# Substitutions in an antibody Fv against PqqD

The starting design is an antibody Fv that rests its heavy CDR-H3 loop against the helices of coenzyme PQQ synthesis protein D (PqqD) from Eubacteriales. All structures and outcomes here are model predictions, with no experiment behind them. Residues are numbered sequentially along each chain, not by an antibody scheme.

Target sequence: MESYKVKPGYVLREIAEEYLAVPVGTGGEIVILNPVSKLLWERMQAPQTLDELTAAVTDEYEIDPAEARNDILAFLTNLKNSNLLAE

Starting design: VH: EVQLVESGGGLVQPGGSLRLSCAASGFTFGSSEMHWVRQAPGKGLEWVASIEPKRGRTSYADSVKGRFTISADTSKNTAYLQMNSLRAEDTAVYYCAREPIFSIGPFLFDYWGQGTLVTVSS VL: DIQMTQSPSSLSASVGDRVTITCRASQSINRNLAWYQQKPGKAPKLLIYSASILESGVPSRFSGSRSGTDFTLTISSLQPEDFATYYCQQGRYLSATFGQGTKVEIK

Folding the sequences together gives this model.
Amino acid sequence: MESYKVKPGYVLREIAEEYLAVPVGTGGEIVILNPVSKLLWERMQAPQTLDELTAAVTDEYEIDPAEARNDILAFLTNLKNSNLLAE
Amino acid sequence: EVQLVESGGGLVQPGGSLRLSCAASGFTFGSSEMHWVRQAPGKGLEWVASIEPKRGRTSYADSVKGRFTISADTSKNTAYLQMNSLRAEDTAVYYCAREPIFSIGPFLFDYWGQGTLVTVSS
Amino acid sequence: DIQMTQSPSSLSASVGDRVTITCRASQSINRNLAWYQQKPGKAPKLLIYSASILESGVPSRFSGSRSGTDFTLTISSLQPEDFATYYCQQGRYLSATFGQGTKVEIK
């Protein structure tokens, strides 16, 4: 089963109601997350399947599971294109 | 598909009030942040207000603070902009816009409605 | 408050030309910048987000780049359908601020 994890070396911070993934060490820039993306980022600090991410979202938000799944896939593609997924 | 339809625009006198509606379809409304962005005739875009559905958090541009109120009714898949104490400079096309539920970077507007015109004139 | 200074305010170019539009943020916004295209009588359309990532369905002739607080939208080979006004927009600090817009006219 395919799993997804964010690139290591970021720590989450909340500053003035913005959610930040702050790189520790070299090579990265701060990533600004909206509240729902912060939820996903937190879960993806460990390997997560698409089913697990979908369940995490539907536990917190009133969203159709099929819609959530599609939106999570789009988000994962965004992370991949931004070099924010672990290999 | 995602659709946003604004309504409620019209002619109103200075000091008057008007309520705009944004009817949403094609996505789960209560999980997306919703925004109002306006454009005065022949002018650029100006962000007006935002609402985060989960926590109910709102944000406003300084130009409208204290006069405008954004709200949402998830049972109707509709966002609202209550505009009070209207001024001539509030004359604009008002767009509602959606922020993707899962985005890198907040305040990103991936879908927009067609806009509704508000004219504030004597 | 963040100001977005967009230039030029207008330009004229021929089909096939390389077109460059710039925005400068008054303070750091990291990569939280988007580019929108607006045609007359229509709502804006998202082109680029996170400074350089193309929105799905946007032609590859559009690209975005960043140097510090300076951001650039490039159209590598202008097409007739690219006649429009372009806006940059920052989205940090619980707010959004648009640049003043750049009207691109086809000769």

Heavy F102 nestles among target V36, L40, V57, D71, I72 and F75, with heavy I104 nearby against target F75, N78 and L79. Heavy E99, I101 and S103 hydrogen-bond to target N34. On the flanks, CDR-H1 and CDR-H2 reach the target around E60 and I63, while light R66 and R92 form salt bridges with target E29 and E18, respectively.

1. Judge the light N30Y and I53L variant: does predicted binding drop? No, it climbs. In CDR-L1, N30 only grazes target I30, whereas Y30 lies against both I30 and I32. In CDR-L2, L53 settles onto target N78, which I53 hardly reaches. Covering more nonpolar surface plausibly helps, though neither substitution can be credited alone. This variant becomes the current lead.

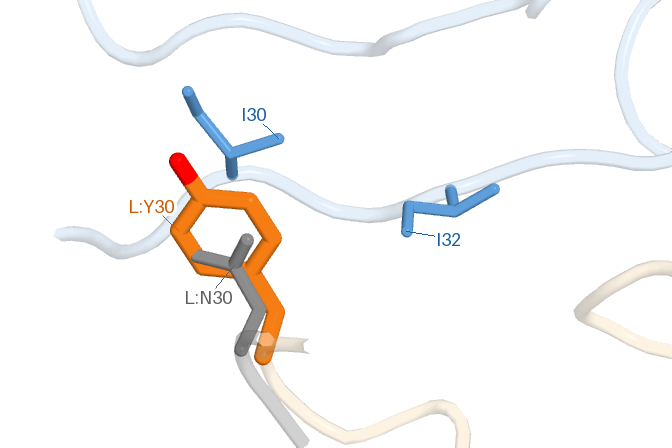
Light N30Y beside target I30 and I32, with the old side chain gray, the new one orange and target residues blue, as in all the close-ups. These views use one predicted model apiece and draw its polar contacts as dashes; only those that persist from model to model count as bonds in the text.

2. Is heavy I104V with light R92K harmful or helpful? Very harmful, the prediction says. The model no longer places the binder with confidence, so the new contacts are unknown. Valine may be too short to span target F75, N78 and L79 as I104 does, and lysine may be a poor stand-in for an arginine that both pairs with target E18 and leans on I32. The lead is unchanged.

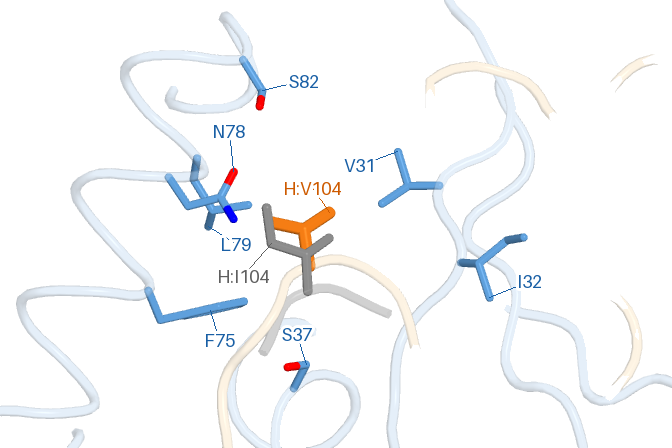
Heavy I104V with target V31, I32, S37, F75, N78, L79 and S82.

3. How would you characterise the impact of light Y30F and Y93P on the bound state? It is predicted to be destabilised. F30 keeps the contacts with target I30 and I32. In CDR-L3, P93 still touches target E18 but loses the backbone hydrogen bond to it, perhaps because proline has no amide hydrogen. Heavy I104 also loses backbone bonds to target N34 and S37. Both substitutions are dropped.

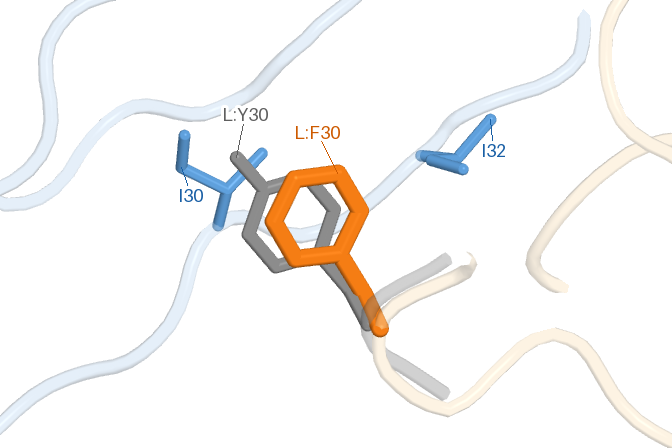
Light Y30F beside target I30 and I32.

4. If we make heavy K54Y, R55I and P106F together with light R31Y, do we lose affinity? Yes, predicted affinity falls sharply. No reliable pose emerges. In the lead, heavy K54 bonds to the backbone of target E60, heavy P106 rests on target I32, and light R31 pairs with target E29, while heavy R55 has no lasting contact. Removing three positive charges near acidic surfaces could be costly, as could replacing a loop-shaping proline. None is kept.

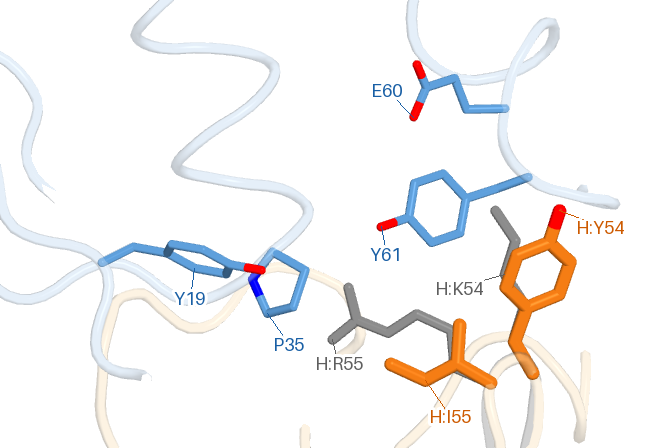
Heavy R55I and K54Y, laid onto the earlier design's pose, with target Y19, P35, E60 and Y61.

5. Will heavy I101V and light G91P let the binder engage the target more strongly? No, far less strongly in the model. V101 retains isoleucine's backbone bond to target N34 and its contact with V36. P91 gives up only glycine's faint touch on target E18, but light Y30 slips off target I32. These small changes hardly explain so large a loss; proline may strain CDR-L3. The lead stands.

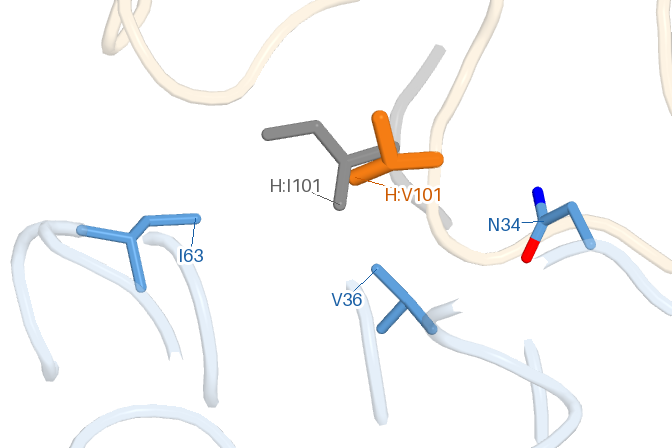
Heavy I101V with target N34, V36 and I63.

6. Good or bad for binding: heavy E52R with S103R? Bad, by prediction. R52 finds target P35, where E52 has no stable partner. However, S103 bonds to target N34 through both side chain and backbone, and to S37 through its backbone, whereas R103 keeps only the backbone link to N34. Heavy I101 loses its bond to N34 too. Arginine may be too bulky for this network, and the pair is set aside.

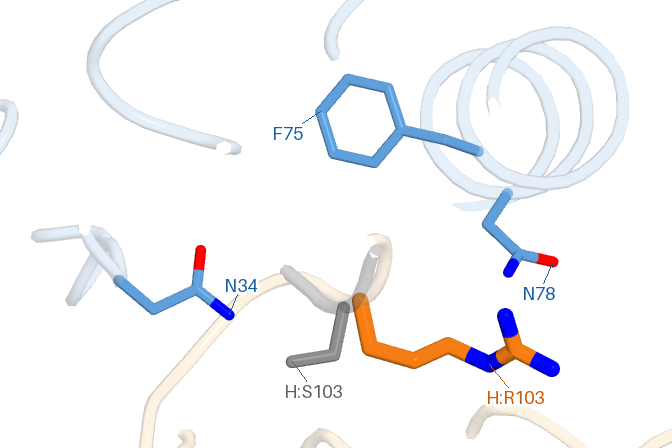
Heavy S103R with target N34, F75 and N78.

7. Judge the light Y93D and L94V variant: does predicted binding drop? Yes, steeply. Y93 lies against target E18 and bonds to it through the backbone, and L94 touches target E17; neither replacement holds a contact. Aspartate is probably repelled by these glutamates, and valine has less reach. Heavy R57 gains a salt bridge to target E17, evidently too little to compensate. The lead remains.

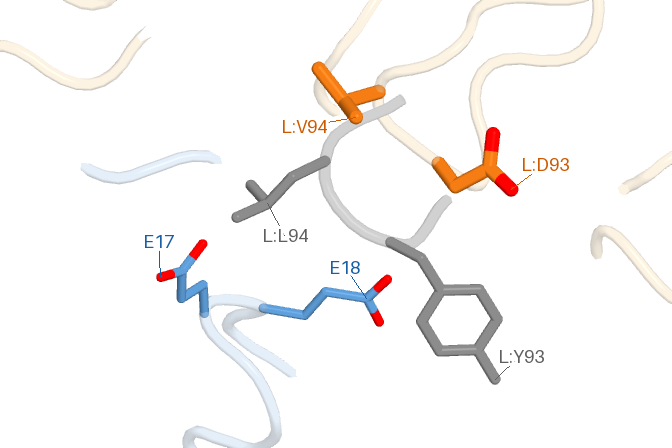
Light Y93D and L94V beside target E17 and E18.

8. Is light Y30Q with L53F harmful or helpful? Harmful, apparently, in the model. Q30 still meets target I30 and I32, though a polar amide probably suits them less than a ring does. F53 contacts target N81 and S82 in place of N78, and heavy S103 loses its side-chain bond to target N34. Either substitution could be responsible, and neither is retained.

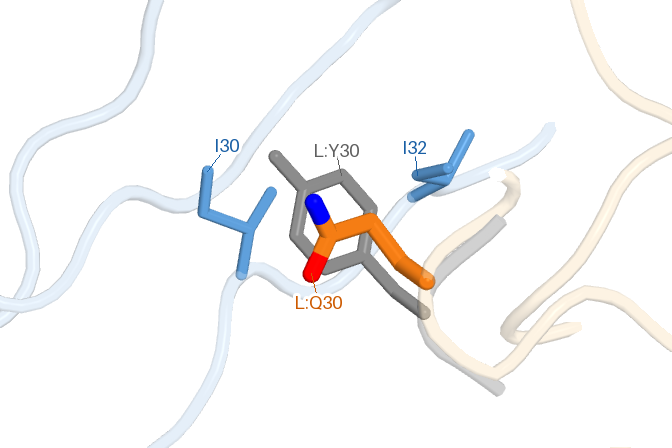
Light Y30Q beside target I30 and I32.

9. How would you characterise the impact of light L53N and Y93D on the bound state? It is predicted to be severely destabilised. N53 trades leucine's packing for hydrogen bonds to target N78 and S82. D93 again loses hold of target E18, and light L94 comes away from target E17. The aspartate shared with trial 7 is the natural suspect, although it is never tried alone. The lead is kept.

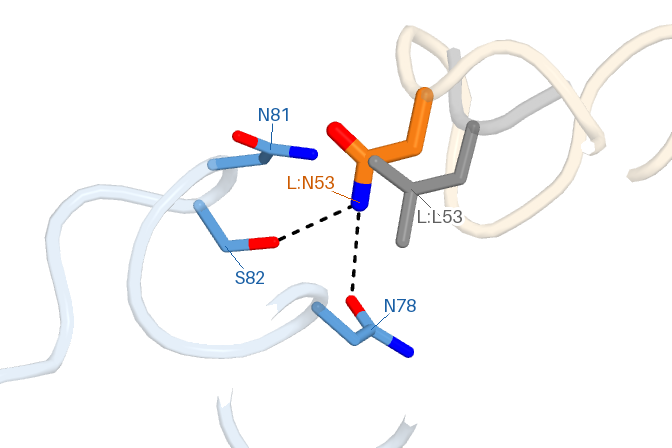
Light L53N with target N78, N81 and S82.

10. If we make heavy S31T, K54Y, I101L and S103T, do we lose affinity? No, we are predicted to gain it. T31 presses against target Y61, which serine only brushes. Y54 also meets Y61 and preserves lysine's bond to the backbone of target E60. L101 keeps its contacts with target N34 and V36 and adds D71, while T103 retains serine's bonds to N34 and S37. The set seems to add packing while sparing these hydrogen bonds. It becomes the current lead, which shows that K54Y, also present in trial 4, can be accommodated.

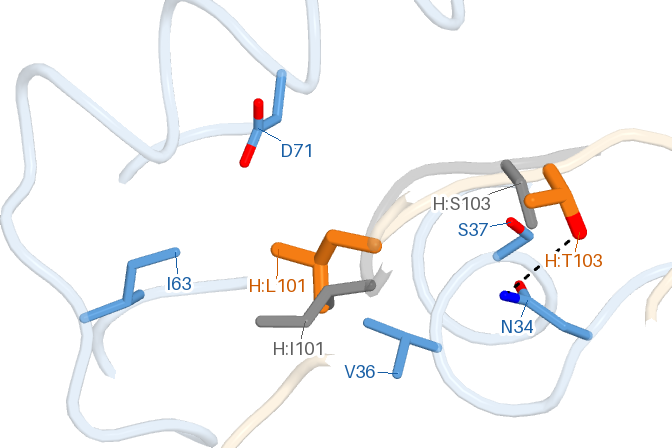
Heavy S103T and I101L with target N34, V36, S37, I63 and D71.

11. Will heavy F27Y and I104K let the binder engage the target more strongly? No, much less strongly, according to the prediction. Either ring at heavy 27 merely skims target E67. K104 still touches target N78 but loses L79, and heavy E99 and T103 each lose a bond to target N34. A charge in this largely hydrophobic site is the likelier cause. Both substitutions are discarded.

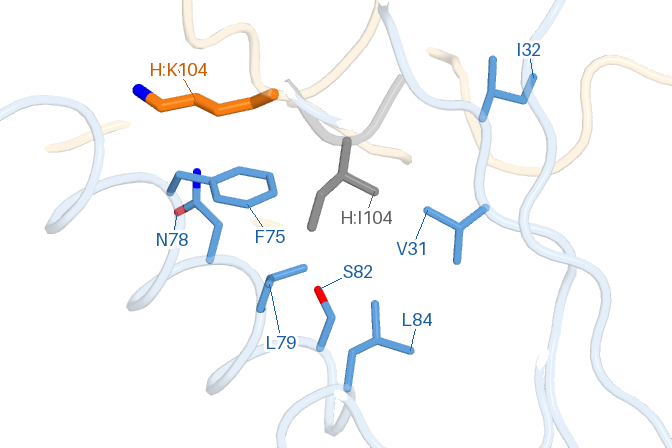
Heavy I104K with target V31, I32, F75, N78, L79, S82 and L84.

12. Good or bad for binding: heavy T31N with R55K? Bad, as computed. N31 contacts target I63 instead of Y61, and heavy T28 loses its contact with I63 and its backbone bond to target E67. In the current lead, R55 forms a salt bridge with target E60 and a hydrogen bond to Y61. K55 makes neither, suggesting that charge alone cannot replace arginine's reach and shape. The lead holds.

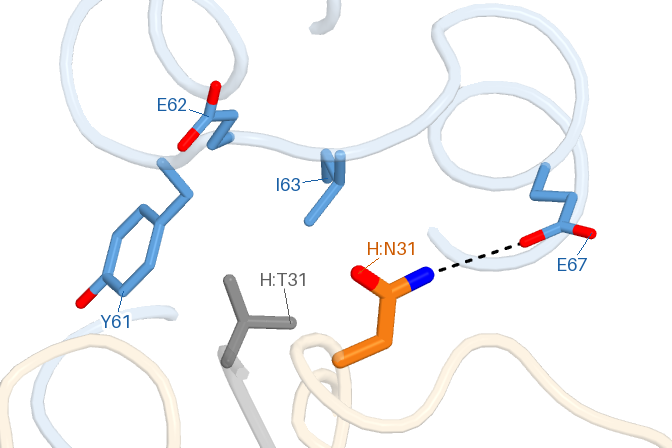
Heavy T31N with target Y61, E62, I63 and E67.

13. Judge the heavy T31R and Y54L variant: does predicted binding drop? Yes, by a wide margin. R31 maintains contact with target Y61, but L54 loses both Y61 and the bond to the backbone of target E60. Unlike tyrosine or lysine, leucine has no side-chain donor, which may account for part of the loss. Heavy T103 also loses its side-chain bond to target N34. Neither substitution goes forward.

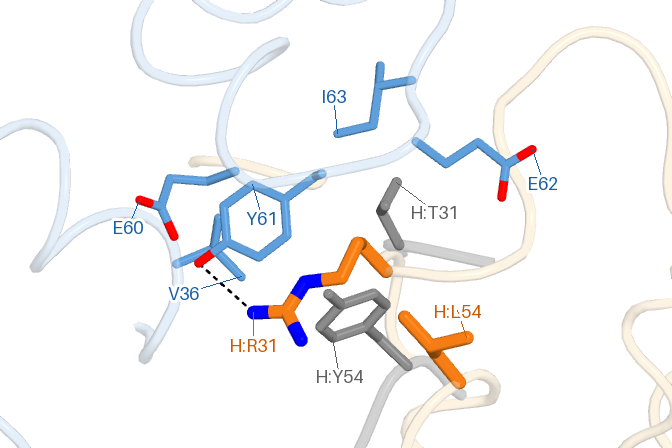
Heavy T31R and Y54L with target V36, E60, Y61, E62 and I63.

14. Is heavy T31G with light Y93H harmful or helpful? Harmful, the model suggests. Without a side chain, G31 leaves target Y61, and heavy Y54 loses that contact too. H93 preserves the backbone bond to target E18 but not tyrosine's packing. At the centre, heavy F102 exchanges target F75 for I63 and A68. Thinner packing around Y61 may be to blame. The lead is unchanged.

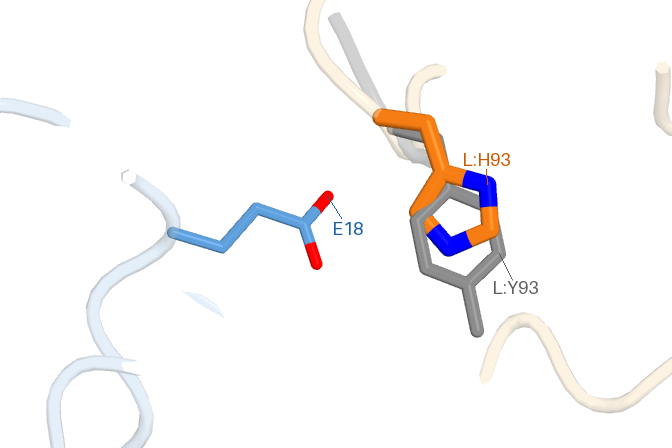
Light Y93H beside target E18.

15. How would you characterise the impact of heavy F102N, G105D and P106V with light Y30K on the bound state? It is predicted to be greatly destabilised. The binder's placement becomes uncertain. Asparagine is unlikely to fill the hydrophobic pocket that F102 occupies. Heavy G105 bonds backbone to backbone with target I32, where an added side chain may not fit, and heavy P106 and light Y30 both cover that same isoleucine. The effects cannot be separated, and all four are rejected.

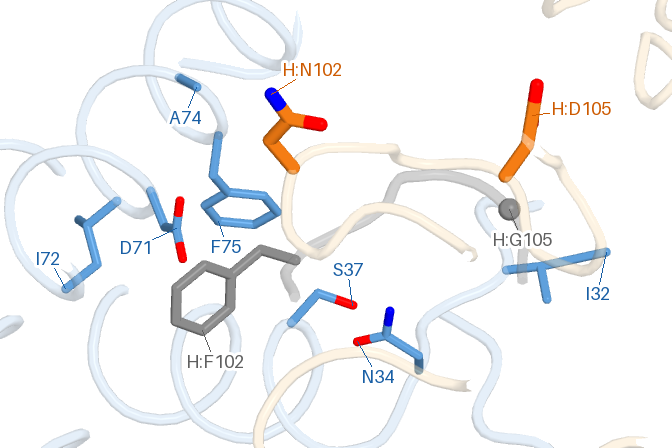
Heavy F102N and G105D with target I32, N34, S37, D71, I72, A74 and F75.

16. If we make light N32T and Y49N, do we lose affinity? No, predicted affinity rises. T32, like asparagine, only grazes target I32. In the framework, N49 gives up tyrosine's hydrogen bond and packing with target N78, so the direct contacts do not explain the gain. Neighbours may settle better: light L53 regains N78, heavy F102 reaches target S37, and heavy T103 adds a backbone-to-backbone bond with target N34. This becomes the current lead.

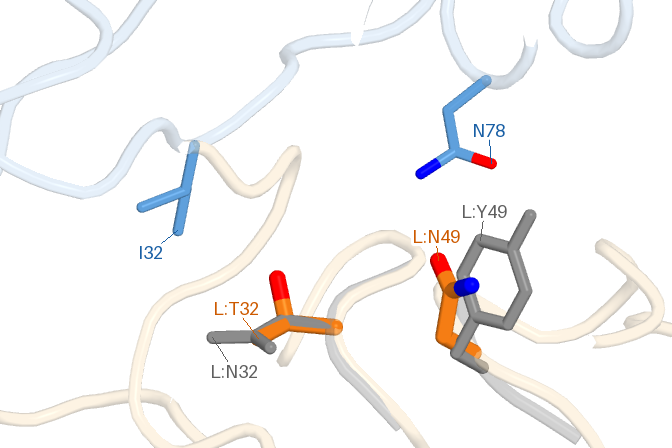
Light Y49N and N32T with target I32 and N78.

17. Will heavy Y54D and E99R let the binder engage the target more strongly? No, the model has it engaging far less strongly. Y54 by now only skims target E60, and D54 makes no contact, possibly repelled by that glutamate. R99 loses E99's hydrogen bond to target N34, and heavy P100 and P106 also let go of N34, suggesting a disturbed CDR-H3. The lead stands.

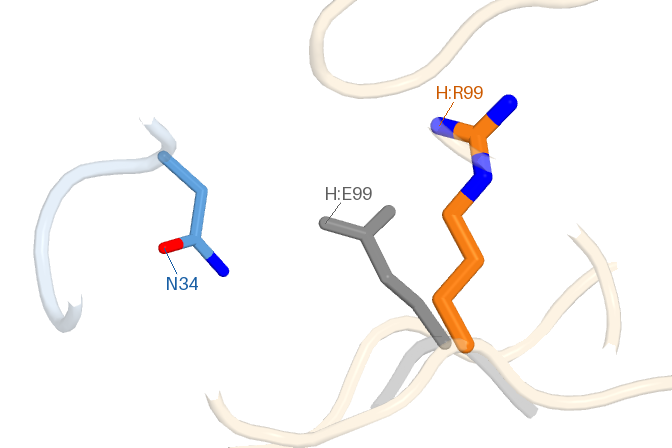
Heavy E99R beside target N34.

18. Good or bad for binding: heavy R57S, P100G and I104L with light R31N? Bad, in the prediction. S57 loses a faint touch on target P35, and G100 loses proline's backbone bond to target N34. L104 moves from target N78 and L79 to V31, L33 and F75, gaining backbone bonds to N34 and S37. Light N31 swaps the salt bridge with target E29 for contacts with V31 and I32. The new contacts may not repay the lost salt bridge and a more flexible loop, and the lead is retained.

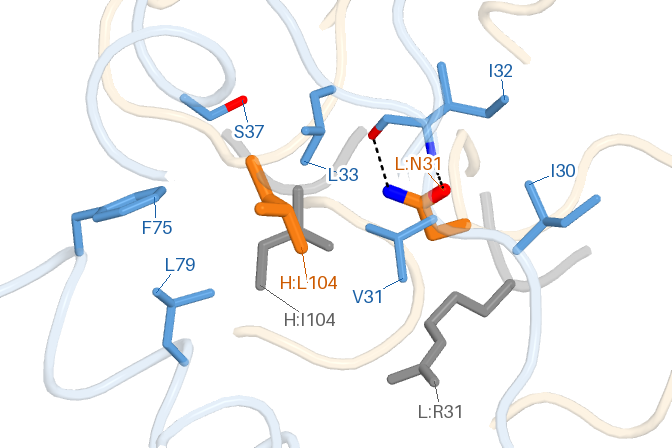
Heavy I104L and light R31N with target I30, V31, I32, L33, S37, F75 and L79.

The best design overall comes from trial 16. It carries heavy S31T, K54Y, I101L and S103T and light N30Y, N32T, Y49N and I53L. Its interface is modelled with confidence, and it is predicted to bind far better than the start.

Final design: VH: EVQLVESGGGLVQPGGSLRLSCAASGFTFGTSEMHWVRQAPGKGLEWVASIEPYRGRTSYADSVKGRFTISADTSKNTAYLQMNSLRAEDTAVYYCAREPLFTIGPFLFDYWGQGTLVTVSS VL: DIQMTQSPSSLSASVGDRVTITCRASQSIYRTLAWYQQKPGKAPKLLINSASLLESGVPSRFSGSRSGTDFTLTISSLQPEDFATYYCQQGRYLSATFGQGTKVEIK

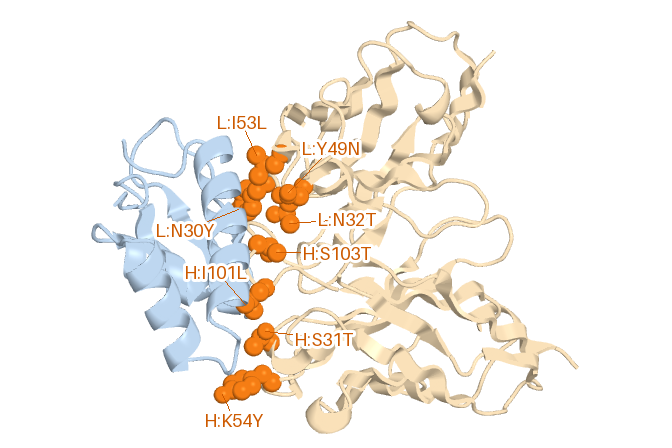
The whole final complex, with the target pale blue, the binder pale orange and side chains that differ from the start as orange spheres.

Because substitutions come in groups, preferences at single positions are inferences. At the centre, the predictions favor phenylalanine at heavy 102 in the pocket between target V36 and F75, with isoleucine at heavy 104 against target N78 and L79. Around target N34, they favor heavy E99, P100, L101 and a small hydroxyl side chain at 103. Target I32 suits heavy G105 and P106 and a tyrosine at light 30.

At the edges, they favor heavy T28 beside target I63 and E67, heavy T31 and Y54 near target Y61, and light L53 on target N78. The acidic residues suit arginines, at light 31 and 66 for target E29 and light 92 for target E18, alongside light Y93 and L94. The predictions argue against acids facing the target's glutamates, prolines at light 91 or 93, and polar or charged replacements for the hydrophobic tip of CDR-H3.